Target, a DUF4468 domain-containing protein: MRIKLTILAVMLFTTVMAQKQINLTPEIKATLPKGLNAFDDKENKESINKMLSHGILPEAYRLSVIDFAYKKDNIIVRFFVGKSEWPADYMEEKTPKYNKLDTRHIKNNSYLILDYRTKTKAYYKIEVNDVKRKNVVTIEIEYNVFVNEEKKKAQNLMNELLESLKFK

Starting minibinder: MKLPEYPFKSEREKMVYFIIEGLLEHAKTADDEERKAHYKRAMRLLTEVNDPEFQEYLRQLFRAYGVDV

All structures here were generated by modelling, and all effects on binding were predicted from them rather than measured.

## Candidate 1

With R12Y, M15I, I19F and L45I, the modelled complex seemed more loosely bound. The binder's I15 added contact with target F68, and its F19 reached target M51 and I66. However, the binder shifted and lost salt bridges from R12 to target D67 and from E21 to target K45. The added hydrophobic contact may not have repaid those losses.

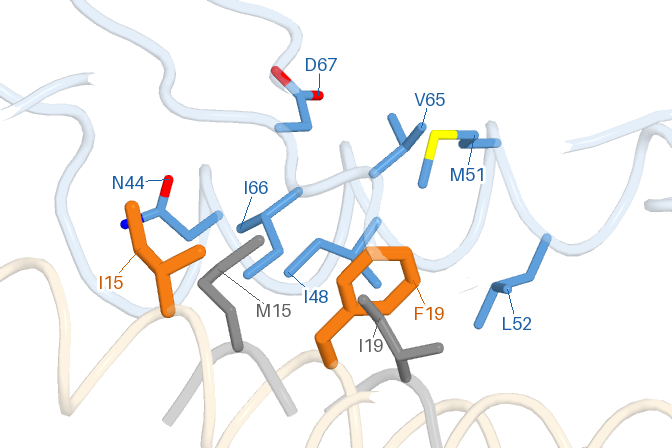
I19F and M15I near target I48, M51 and I66, with old side chains gray, new ones orange and target residues blue. Throughout, dashed lines are the polar contacts of just the one model drawn; the discussion ignores those that don't recur across predictions.

## Candidate 2

With R41F, the binder was predicted to hold the target about as tightly as before. Arginine had rested against target L57 and paired with target E59, whereas phenylalanine only grazed target L57 and Y61. Binder I19 gained contact with target L63, perhaps compensating. The starting design remained the parent sequence.

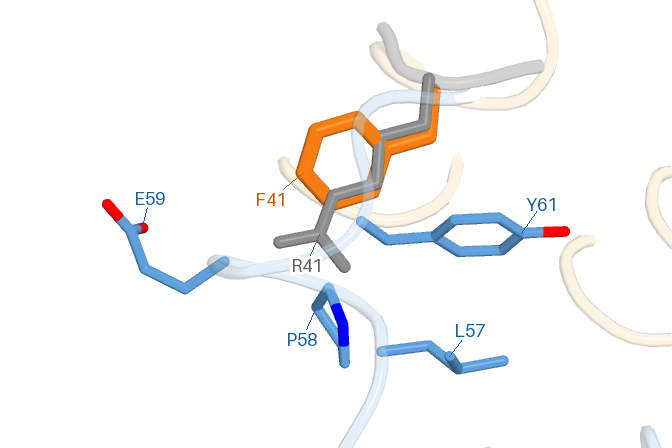
R41F beside target L57, E59 and Y61.

## Candidate 3

The binder with I19T, L23A, H26L and H38Y was predicted to outbind the parent sequence. Its Y38 traded histidine's contact with target L57 for a hydrogen bond to the backbone of target L52. Binder L26 kept contact with target L52 and S53, while the smaller T19 and A23 touched the target only lightly.

The binder also shifted, bringing F18 against target I48 and L45 against target V65. Smaller side chains may have let it settle differently, though no swap could be credited alone. All four were carried forward.

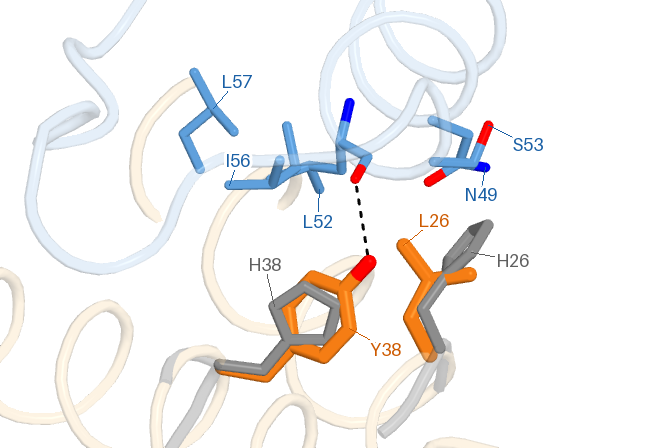
H26L and H38Y near target L52, S53 and L57.

## Candidate 4

With R12W, the binder was expected to bind much less tightly. Tryptophan lay against target F68 but gave up arginine's salt bridge to target D67. The charge pair was probably worth more here than an aromatic contact.

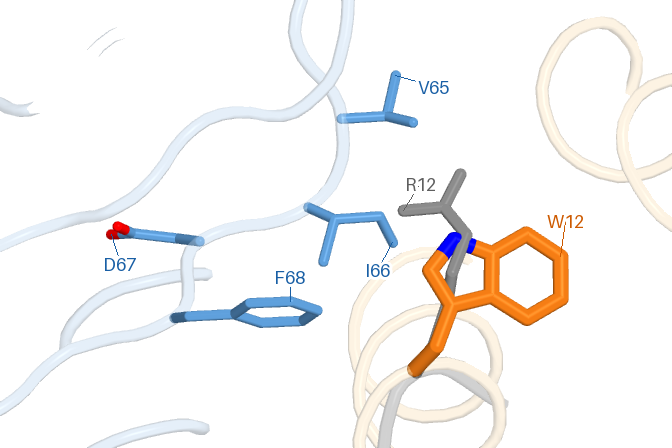
R12W beside target D67 and F68.

## Candidate 5

The R12K, K14R, F18W and L45F variant bound far worse in the prediction. Its K12 still paired with target D67, W18 kept phenylalanine's partners, and F45 added contact with target S64. The clearest loss was at binder position 14, where arginine failed to reproduce lysine's salt bridge to target D41. Charge alone may not have sufficed there, although the other swaps could also have contributed.

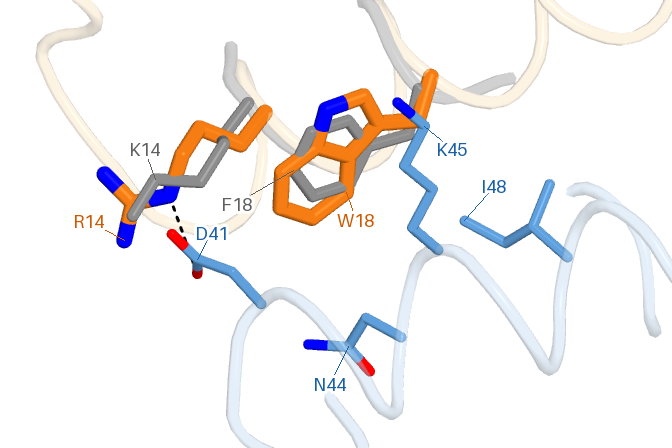
F18W and K14R near target D41, N44, K45 and I48.

## Candidate 6

Once the binder took on K14E, M15I, V16G and A37S, its predicted engagement with the target was severely impaired. It could not be placed reliably, so the new contacts were unknown. Glutamate might have repelled target D41, lysine's former partner. Glycine removed the side chain that had met target V65 and may also have destabilized the binder's first helix.

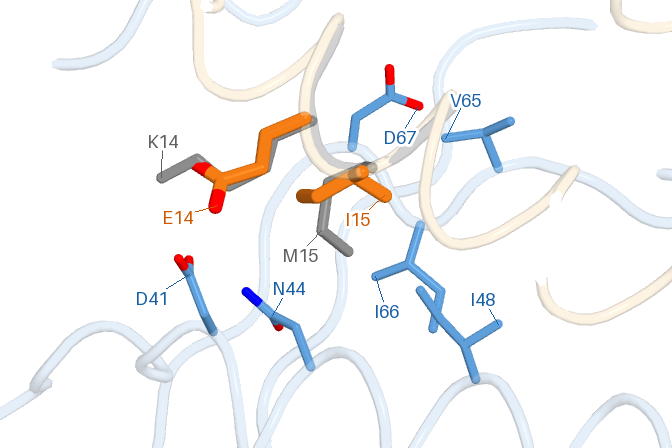
M15I and K14E overlaid on the parent's pose, near target D41, N44 and I66.

## Candidate 7

With T19S, the modelled complex seemed far more loosely bound. Threonine had brushed target I48, L52 and V65, and serine no longer reached the last of these. The missing methyl group may have filled a small hydrophobic gap, but such light contacts did not explain so large an effect.

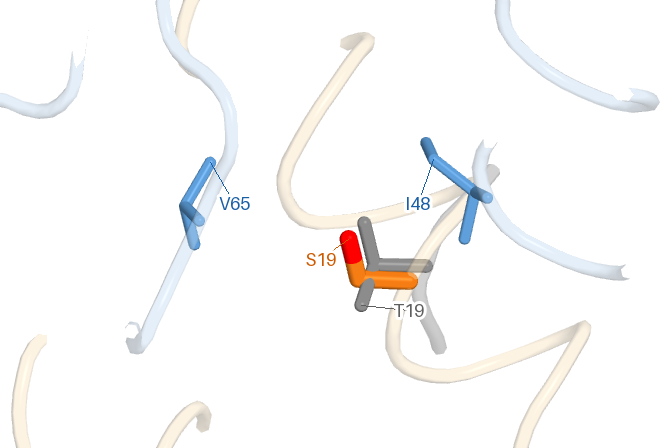
T19S near target I48 and V65.

## Candidate 8

With K14H, the binder appeared in the model to bind much less tightly, and its position became uncertain. Lysine had lain against target D41 and formed a salt bridge with it. Histidine, shorter and mostly uncharged at neutral pH, probably could not maintain that pairing.

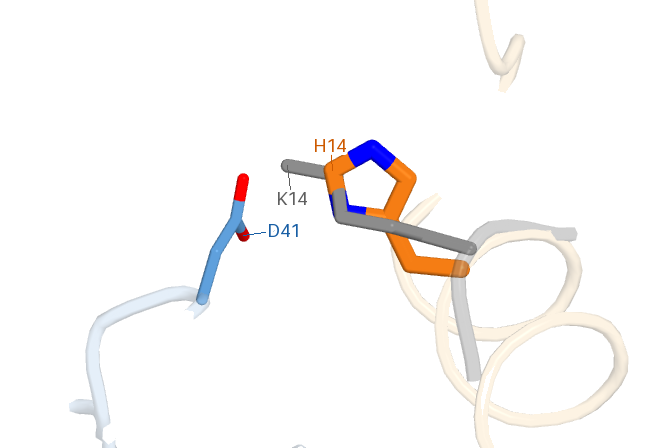
K14H beside target D41.

## Candidate 9

The binder with F18N was predicted to fall far short of the parent sequence. Phenylalanine had covered D41, N44, K45 and I48 along one face of a target helix. No dependable bound structure emerged, but a small polar amide was unlikely to replace that broad ring.

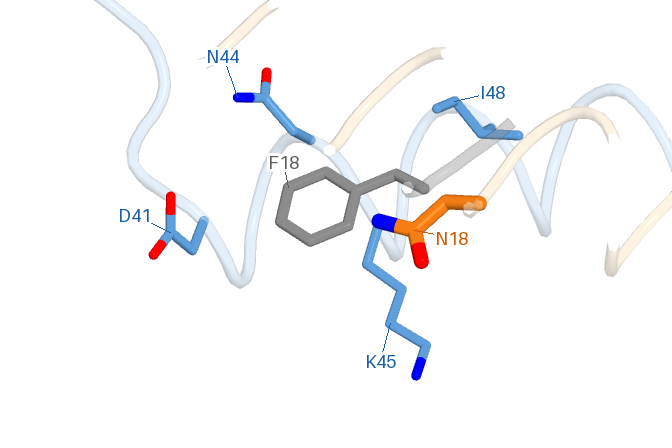
F18N near target D41, N44, K45 and I48.

## Candidate 10

With R44W, the binder was expected to bind about as tightly. The swap removed a positive charge close to target R62, but also the packing against that residue, and tryptophan only skimmed target L63 and E85. These effects may have cancelled out. The swap was not kept.

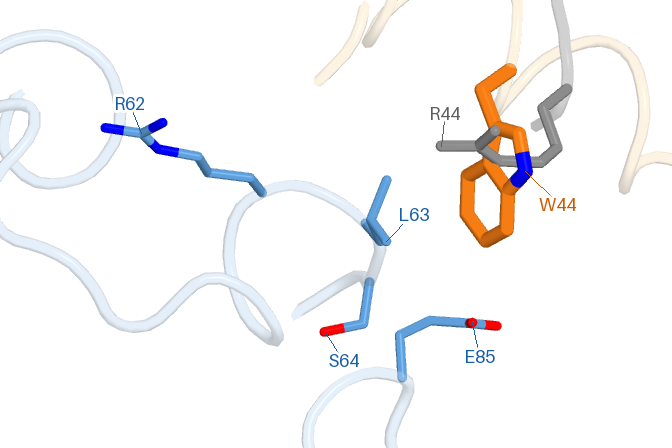
R44W near target R62, L63 and E85.

## Candidate 11

The F18A variant was computed to bind far worse. Of the ring's contacts along the target helix, alanine retained only a faint one with I48. Binder K14 also stopped packing against target D41, suggesting that the ring both covered the helix and helped position its neighbor.

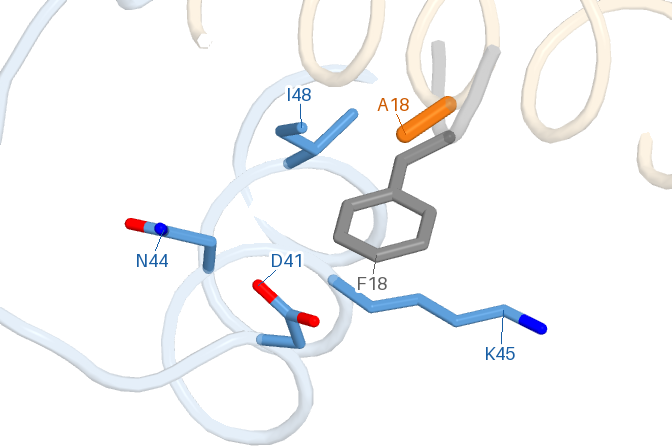
F18A beside target D41, N44, K45 and I48.

## Candidate 12

When the binder took on K14Y, M15V, A23M and Y38N, its predicted engagement fell sharply, leaving no trustworthy arrangement of the complex. The swaps removed the lysine that paired with target D41, the methionine against target N44, I48 and I66, and the tyrosine bonded to the backbone of target L52. Any of these losses, or the added bulk at binder position 23, could have mattered.

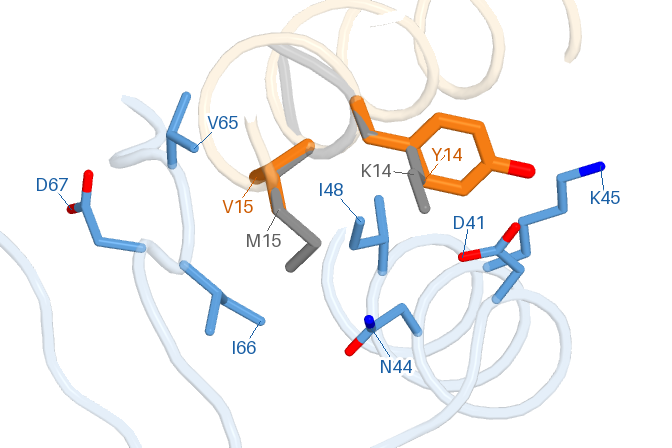
M15V and K14Y overlaid on the parent's pose, near target D41, I48 and I66.

## Candidate 13

With E11R, the modelled complex seemed more tightly bound. Glutamate had hydrogen-bonded to target N44 but sat near the like charge of target D41. Arginine instead reached a target strand, hydrogen-bonding to the backbone of D67 and lying against F68. Relief of repulsion and the new strand contacts plausibly both helped.

Elsewhere, binder T19 met target L63 and binder E48 met target R62, while the binder's M15 and F18 lost some contact with the target helix. The swap joined the parent sequence.

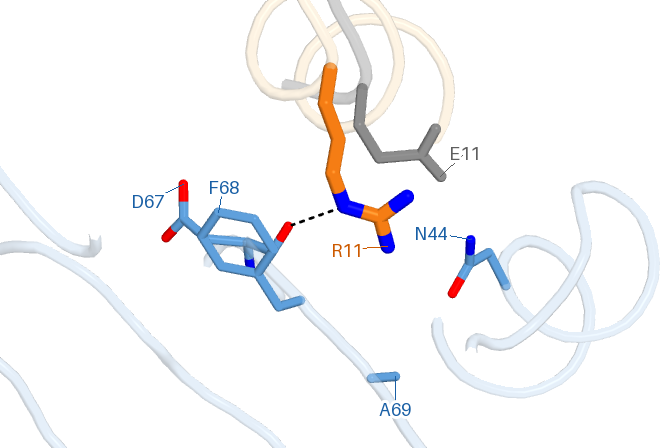
E11R near target N44, D67 and F68.

## Candidate 14

With R12I, F18H, A23Y and R41Q, the binder was predicted to hold the target much less tightly. In the parent sequence, R41 lay across target I56, A60, R62 and L63 and paired with target E85. The swaps removed its charge, the charge facing target D67, and the phenyl ring on the target helix. With no reliable placement, the new contacts offered no explanation.

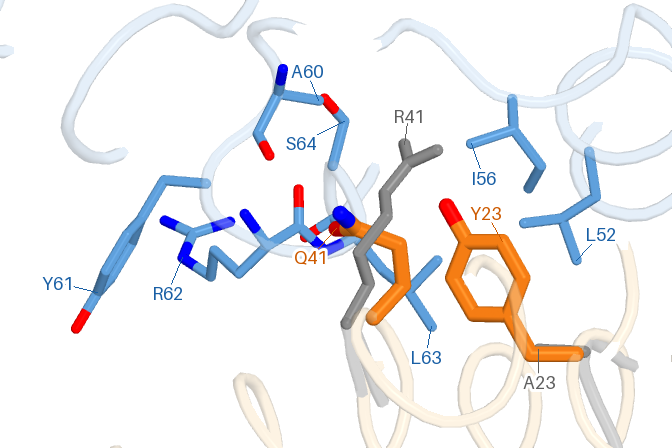
R41Q and A23Y overlaid on the parent's pose, near target L52, I56 and L63.

## Candidate 15

The binder with M15Q, L26V, R41I and L45I greatly underperformed the parent sequence in predicted binding. Its Q15 made hydrogen bonds to target N44 and the backbone of target I66. However, its V26 scarcely reached target L52, and its I41 kept only target L63, losing the salt bridge to target E85. Binder I45 also lost target R62. The new hydrogen bonds apparently could not offset the reduced reach of these β-branched side chains.

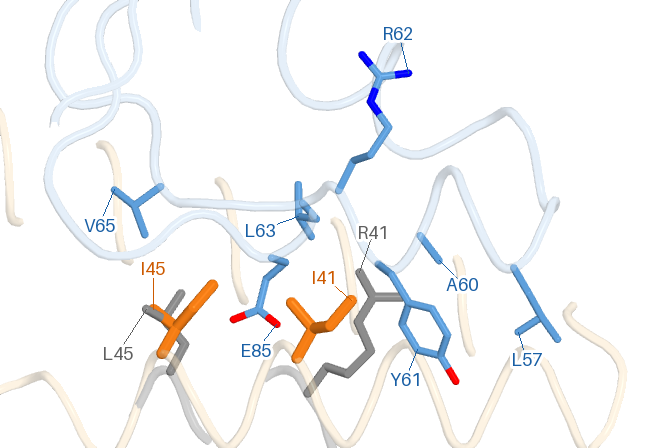
R41I and L45I near target R62, L63, V65 and E85.

## Candidate 16

With R11K, R12M, R41E and A42E, the binder was expected to bind far less tightly, and its place on the target was unresolved. Methionine could not form a salt bridge with target D67. Had the parent's pose held, binder E41 might have repelled target E85, and binder E42 would have put a charge near hydrophobic target L63. The individual effects could not be separated.

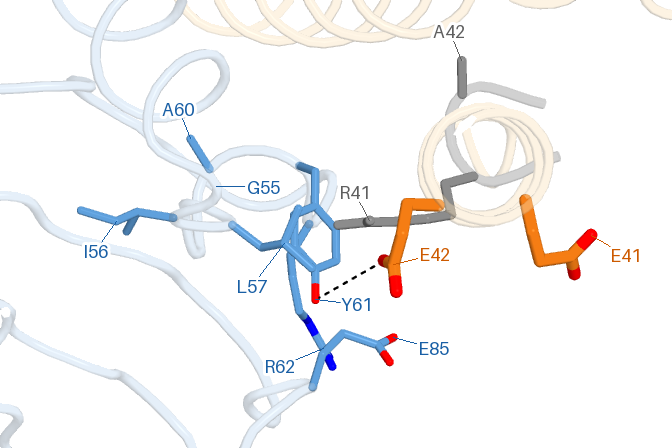
R41E and A42E overlaid on the parent's pose, near target I56, R62 and E85.

## What the predictions favored

Candidate 13 was the best design, carrying E11R, I19T, L23A, H26L and H38Y, and was predicted to bind far better than the start.

Final sequence: MKLPEYPFKSRREKMVYFTIEGALELAKTADDEERKAYYKRAMRLLTEVNDPEFQEYLRQLFRAYGVDV

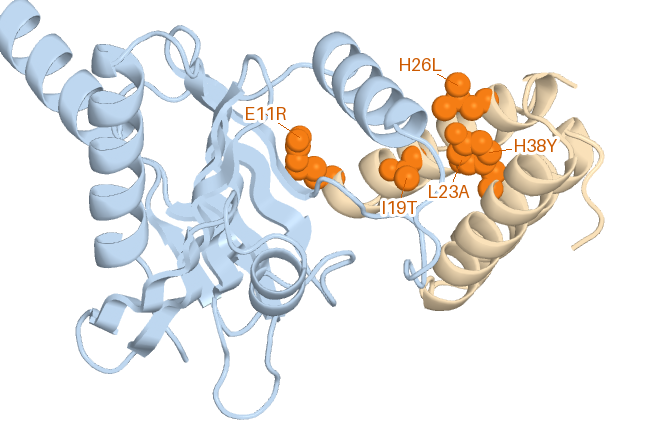
The whole final complex, with the target pale blue, the binder pale orange and side chains changed from the start as orange spheres.

On the binder's first helix, the predictions favored arginine at 11 reaching the target strand, arginine at 12 pairing with target D67, and lysine at 14 pairing with target D41. They also favored phenylalanine at 18 against the target helix, and threonine over serine at 19. Single swaps supported each of these choices.

Support for binder M15 against target I66, L26 and Y38 at target L52, and L45 against target V65 came only from grouped swaps. The same held for binder R41, which spanned the target loop and paired with target E85 in the final design but had tolerated phenylalanine at the start. Binder position 44 accepted tryptophan without benefit.

The predictions argued against removing the positive charges facing target D41 and D67, placing acidic side chains near target D41, or shrinking binder F18. Extra aromatic contact or hydrogen bonds brought no predicted gain in candidates that gave up the salt bridges to target D41, D67 or E85.